Tuning a nanobody against a DUF1330 protein

A tryptophan, set just after a proline in a helical stretch, is the landmark of this site on a DUF1330 domain-containing protein from Paenibacillaceae. Around it lie leucines, glycines and several charged side chains.

The target: MNAYALMVEYRIEEEARADYLALIGRLAEGGVPVSLYEGTDQPNLFVEIWPAASEEEARACQEERLSERSPWVGIGGMVAGGRSRIHAWTFKPSLGRRPLA

The starting nanobody: QVQLVESGGGSVQAGGSLRLSCAASGTTSSIDQVGWFRQAPGKEREGVAALILIVGYRYYADSVKGRFTVSLDNAKNTVYLQMNSLKPEDTALYYCAAFEFGPGSDSPGGYTDYWGQGTQVTVSA

Structure prediction before any mutation:
């Protein structure tokens, strides 16, 4: 049951794609709770969804995910246009219900 | 479980070189990424260079590209940072860090981190 989420969006340099996917595959094998999506019409545009139980947890996740003192700085080196082109937002449930389906 | 000890810091004139070493001991087989970070007075700690071990990818901050090189000696469990063409703005306390991803982590980002105590680098004009 997801109440809140952190969304992180960026485009990966074509030449870094293979290394990026290998890294993300390693994270998936380790059970990191991030969900990854790629644009259907925009190759190399990726979106991470991190679940959070509260707004405070989502914001803490955002701070950690974007921290320059964390291992995530390595993904920043793969991002087209550099780390400044990583965009992140926190989200809350809308309509007061989960899920609509 | 992992201990990291940095060495090789010191004082040098601008344009000079230094090589930092980070000796790792303990249970190092689960480490996914190693790297160098620095913290200048009054600033937050920032990533300088990293080696993502599973893919061999080397990351460098824009401010050090072409001047710094990260490398690993597996036989010695030691990570190096070769710093050339040093500038006064490179002055900082340099830390070695190791990262382990996975479900056993206590971090909200899904990783466990290990840090050394830091080694000072001072570059005079």
């Amino acid at each position: 049951m997801n109440a809140y989420a952190l969304m992180v969006e960026y485009r990966i340099e074509e030449e870094a794609r293979a290394d990026y996917l290998a890294l993300i595959g390693r994270l998936a094998e380790g059970g990191v709770p991030v969900s990854l999506y790629e644009g259907t019409d925009q190759p190399n545009l990726f979106v991470e969804i991190w679940p959070a139980a509260s707004e405070e947890e989502a914001r803490a996740c955002q701070e950690e995910r974007l921290s320059e003192r964390s291992p995530w700085v390595g993904i920043g080196g793969m991002v087209a246009g550099g780390r400044s082109r990583i965009h992140a937002w926190t989200f809350k449930p809308s309509l007061g219900r989960r899920p609509l389906a | 479980q992992v201990q990291l000890v940095e060495s090789g810091g010191g004082s040098v004139q601008a344009g000079g070189s230094l090589r930092l070493s980070c000796a790792a001991s303990g249970t190092t087989s689960s480490i996914d990424q190693v790297g160098w970070f620095r913290q200048a007075p009054g600033k937050e700690r920032e990533g300088v260079a990293a080696l993502i071990l599973i893919v061999g990818y080397r990351y460098y901050a824009d401010s050090v590209k072409g001047r710094f090189t990260v490398s690993l000696d597996n036989a010695k469990n030691t990570v190096y940072l070769q710093m050339n063409s040093l500038k006064p703005e490179d002055t900082a306390l340099y830390y070695c860090a190791a990262f382990e991803f996975g479900p056993g982590s206590d971090s909200p980002g899904g990783y466990t981190d290990y840090w050394g105590q830091g080694t000072q680098v001072t570059v005079s004009a």

All structures and effects of mutations here come from computer predictions, and none is measured. Numbering runs straight along each chain, without an antibody scheme. Mutated residues always belong to the nanobody, and the residues they touch belong to the target.

The first design combines Q33F in CDR1 with Y59W in CDR2. The starting nanobody has no reliable placement, so neither old residue has known contacts. Predicted affinity increases, and both mutations are kept. F33 rests on target L23 and P71, and W59 on V73 and G74. Both rings plausibly bury nonpolar surface, though their contributions can't be separated.

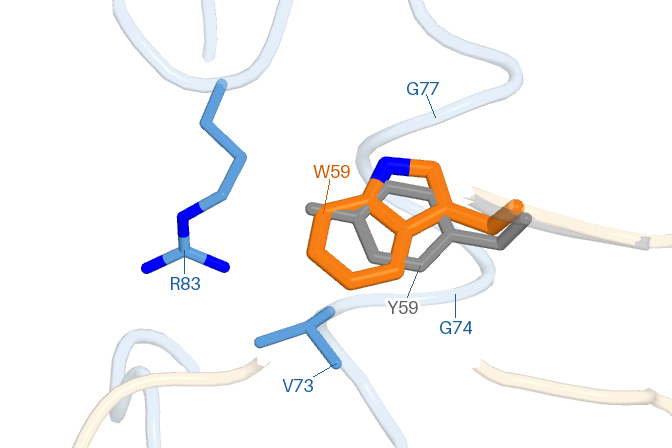
Y59W near V73, G74, G77 and R83, with the old side chain gray, the new one orange and target residues blue. Here and below, any dashes link polar atoms that lie close in one sampled model; the text counts only contacts that most of the models share.

Next, W59S removes the ring lying over V73 and G74. Computed binding goes down sharply, and the complex no longer settles into a credible arrangement. At this stage the nanobody seems to depend on that packing.

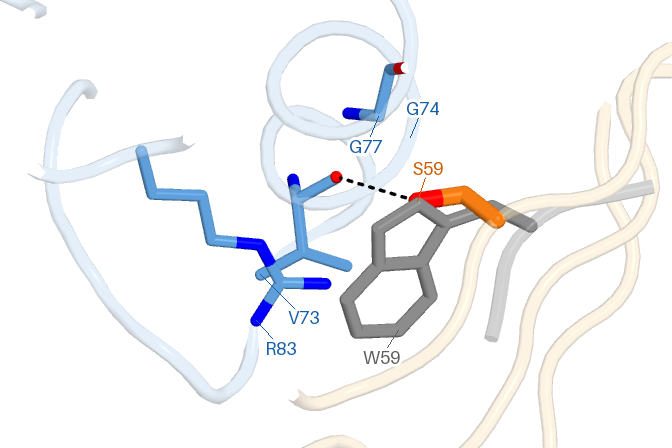
W59S beside target V73, G74, G77 and R83.

In CDR3, S105A changes a serine with no lasting contact, while P108V replaces a proline lying against A60 and C61. The pair is predicted to be deleterious, and the pose becomes uncertain. Losing proline's rigidity may unsettle the loop, but either mutation could be responsible.

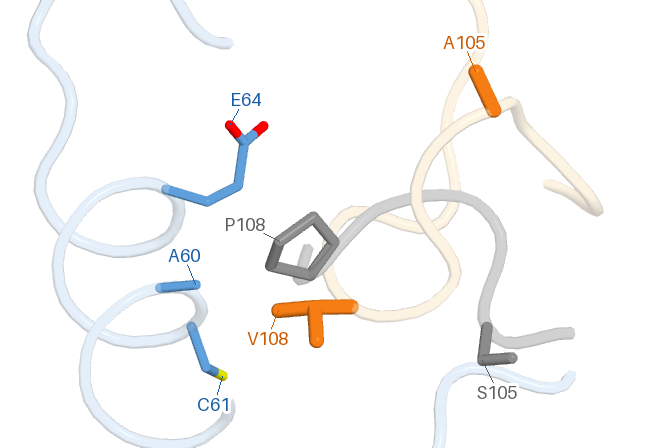
P108V and S105A, with target A60, C61 and E64.

W59S and S105A now come together, replacing the ring on V73 and G74 and the serine without a partner. Predicted affinity increases, making this the best design so far. S59 hydrogen-bonds to the backbone of G74 and G77, and A105 grazes G31, V32 and P33. Nanobody Y57 gives up its bond to G77 and settles on A16 and D19, while one like-charge pairing disappears and another appears. Since W59S alone is harmful, serine's value evidently depends on context, perhaps through a small shift in docking.

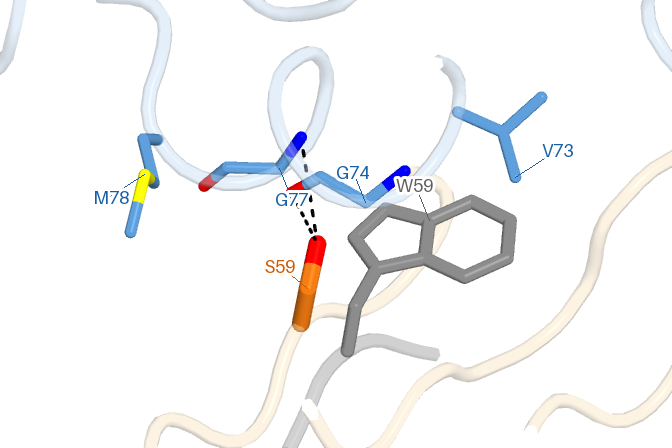
W59S among target V73, G74, G77 and M78.

F99E and Y111K put charges in place of two CDR3 rings. Both rings cover S70 and P71, and Y111 also hydrogen-bonds to E64. Predicted affinity decreases steeply, leaving no trustworthy pose. Charged side chains are probably poor covers for a proline, even with E64 nearby to attract lysine.

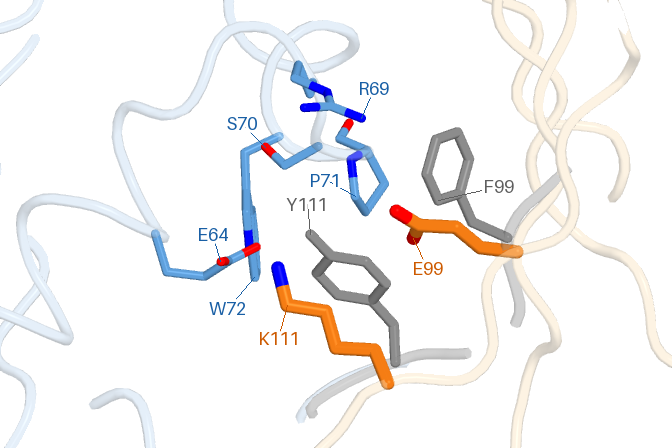
Y111K and F99E laid onto the earlier design's pose, near target E64, S70, P71 and W72.

In CDR2, I54T alters a residue touching L23 and R26, and Y57T one touching A16, D19 and M78. The combination is predicted to be neutral, so it is not carried forward. T54 keeps only R26, while T57 leaves A16 but hydrogen-bonds to D19. The new bond may offset the lost packing.

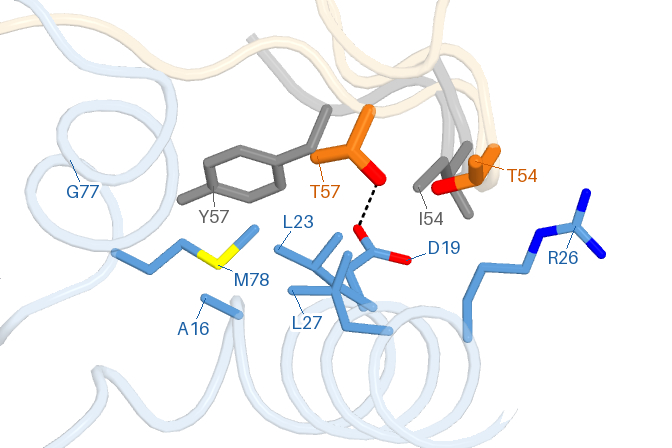
Y57T and I54T, with target A16, D19, L23, R26 and M78.

G104Y and G109S add side chains to two CDR3 glycines. G104 shares a backbone hydrogen bond with G30, and G109 brushes E64. Computed binding drops a long way, with no dependable placement. The loop may need glycine's small size or flexibility at one or both positions.

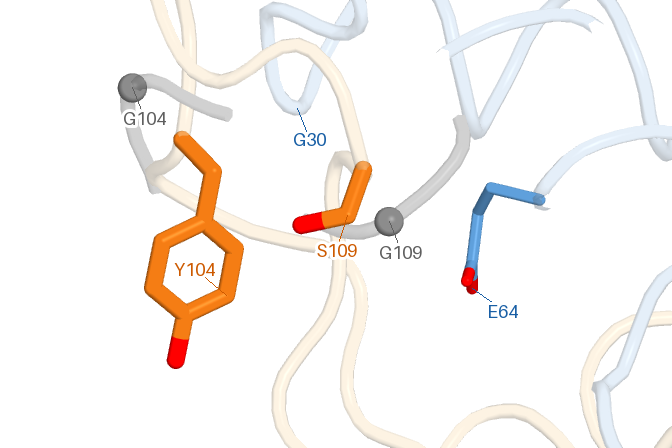
G109S and G104Y beside target G30 and E64.

F99W enlarges the ring over S70 and P71. It is predicted to be strongly deleterious, and the pose is lost. Being aromatic is apparently not enough, as the space may fit phenylalanine closely.

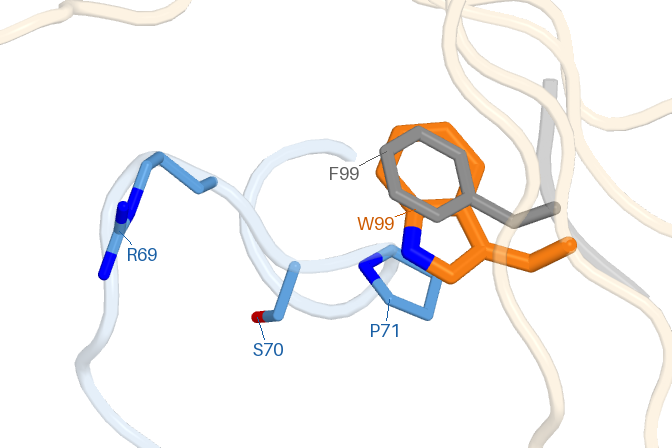
F99W near target R69, S70 and P71.

The following design pairs F33M, at the contact with L23 and P71, with G102P, at a CDR3 glycine that skims G30. Computed binding goes up, and both are adopted. M33 touches P71 and G74, while P102 has no regular partner. The contacts don't explain the gain, though proline could stiffen the loop.

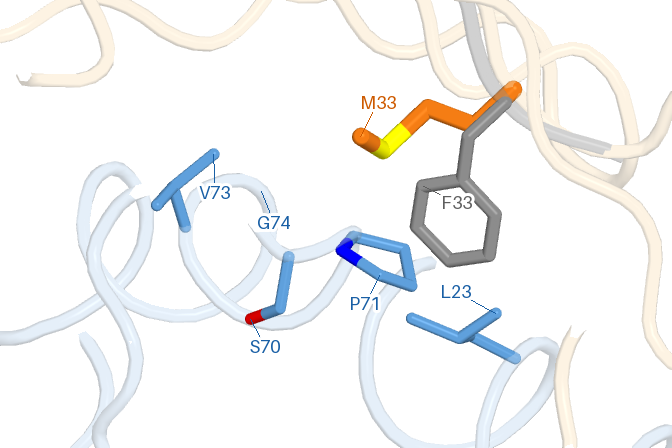
F33M with target L23, P71 and G74.

M33V shortens the side chain on P71 and G74, and Y57M replaces the ring on A16, D19 and M78. Predicted affinity decreases greatly. V33 reaches only P71, M57 lets go of A16, and nanobody S59 loses its bond to G77. Thinner packing at either position could be the cause.

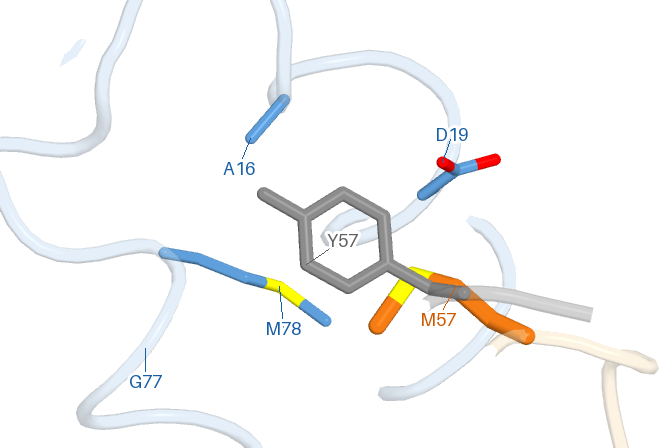
Y57M near target A16, D19, G77 and M78.

F101W and P108K change two residues that meet W72. F101 also touches L27 and P71, while P108 now nestles among W50, C61, E64 and R65. Computed binding falls heavily, and no convincing complex emerges. A larger ring may crowd its space, and lysine seems ill suited to the proline's snug seat.

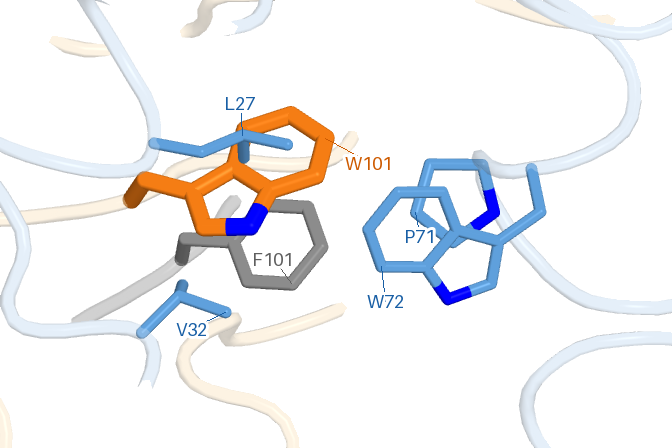
F101W with target L27, V32, P71 and W72.

M33F returns phenylalanine to the position touching P71 and G74, with P102 still in place. It is predicted to be beneficial and becomes the best design so far. F33 spans L23 and P71 again, and nanobody I54 gains L23 and L27, so the ring seems to consolidate this hydrophobic patch. The design now differs from the fourth only by G102P, which shows that the proline itself improves computed binding.

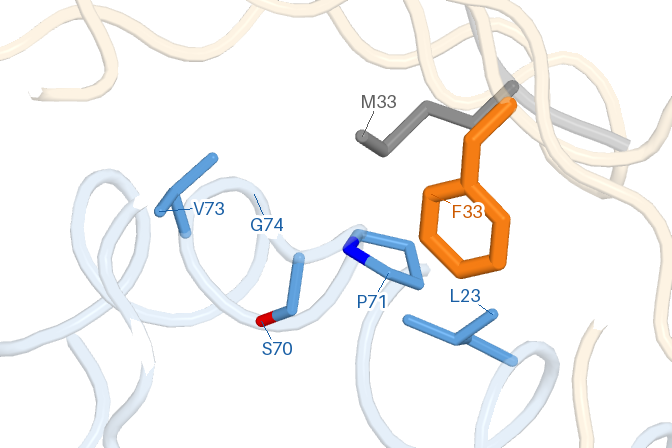
M33F with target L23, P71 and G74.

F101Y adds a hydroxyl to the ring lying among L27, V32, P71 and W72. Predicted affinity decreases. Y101 hydrogen-bonds to W72 but no longer packs against it or P71. The bond probably fails to repay that loss of nonpolar contact.

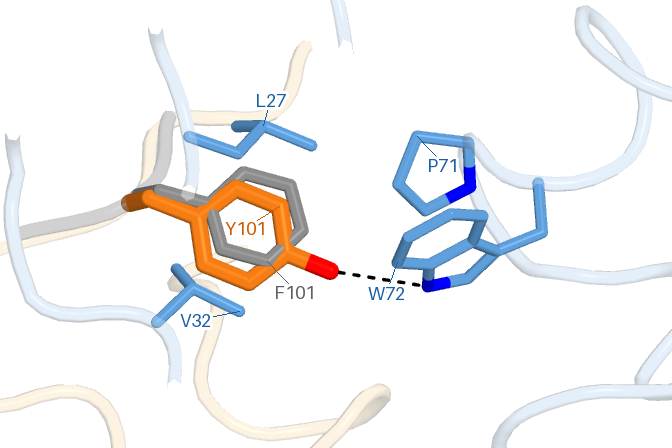
F101Y among target L27, V32, P71 and W72.

S59Y restores the original tyrosine where serine bonds to the backbone of G74 and G77. Computed binding goes down substantially. Y59 lies across V73, G74 and G77 without those bonds, and the nanobody's framework loses contacts with E68. Hydrogen bonds gained elsewhere do not compensate. In this version of the interface, a ring may push the framework out of position.

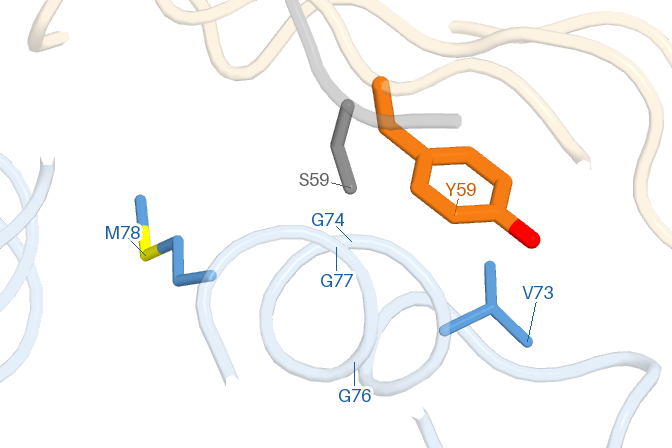
S59Y near target V73, G74, G77 and M78.

I54Q makes a polar residue of the isoleucine on L23, R26 and L27, and G104S changes the glycine grazing G30. Together they are predicted to be highly deleterious. Q54 retains only R26, S104 finds no stable partner, and nanobody V55 slips off A22 and L23. Lost leucine packing may contribute, but threonine at 54 was tolerated earlier, which casts suspicion on G104S too.

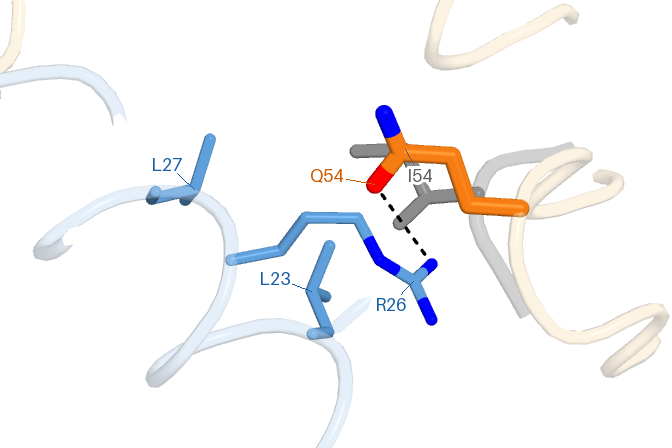
I54Q beside target L23, R26 and L27.

F101L shrinks the side chain among L27, V32, P71 and W72, while G104A adds a methyl near G30. Predicted affinity decreases by a wide margin. L101 holds only L27, A104 lightly touches G30 and G31, and CDR1 and CDR2 lose some packing. Leucine probably underfills the space, although alanine may share the blame.

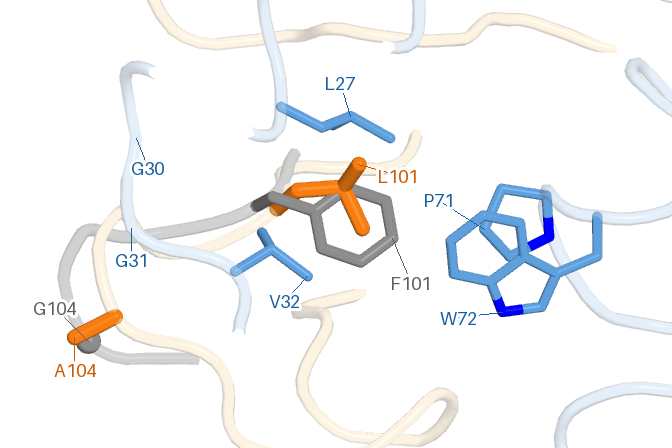
F101L and G104A, with target L27, G30, V32, P71 and W72.

E100Q removes the charge from a CDR3 residue with no consistent contact. Computed binding is essentially unchanged, and the glutamate stays. Q100 has no partner either, which likely explains the indifference.

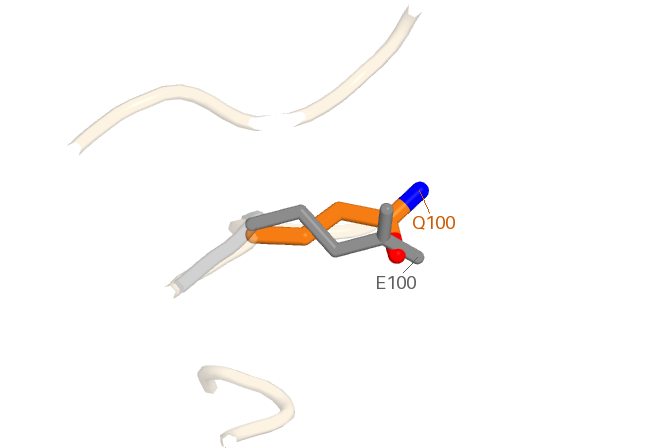
E100Q, with no target residue close enough to draw.

The best design overall is the one made by M33F. Relative to the start it carries Q33F, Y59S, G102P and S105A, with a confidently modelled interface and much higher predicted affinity.

Its sequence: QVQLVESGGGSVQAGGSLRLSCAASGTTSSIDFVGWFRQAPGKEREGVAALILIVGYRSYADSVKGRFTVSLDNAKNTVYLQMNSLKPEDTALYYCAAFEFPPGADSPGGYTDYWGQGTQVTVSA

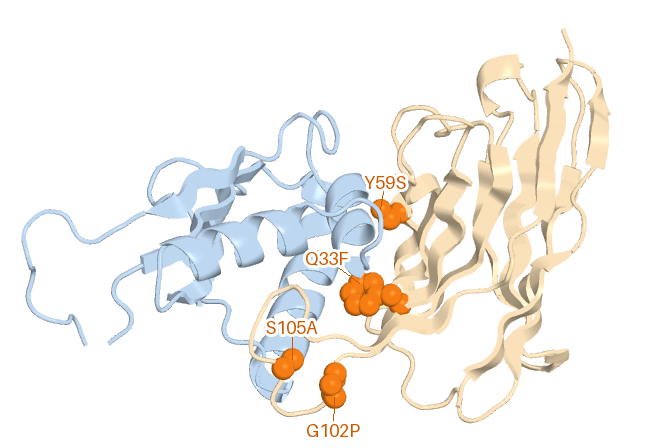
The final complex, with the target pale blue, the nanobody pale orange and side chains that differ from the start as orange spheres.

The predictions favor closely fitted nonpolar side chains around target L23, L27, P71 and W72. Phenylalanine does best among the residues tried at nanobody positions 33, 99 and 101, where F33 bridges L23 and P71, F99 covers S70 and P71, and F101 reaches from L27 to W72. I52, I54, V55 and Y57 extend the contact over the surface from A16 to L27 and onto M78, with some tolerance for threonines at 54 and 57. P108 sits between W50 and W72, and Y111 adds cover on P71, although neither was changed alone.

The models also prefer proline at 102 and, with A105 present, a small serine at 59 that bonds to the backbone of G74 and G77. They argue against a larger ring at 99, a hydroxyl at 101 and tyrosine at 59. With less certainty, since these changes came in pairs, they discourage charges at 99, 108 and 111 and side chains on the glycines at 104 and 109.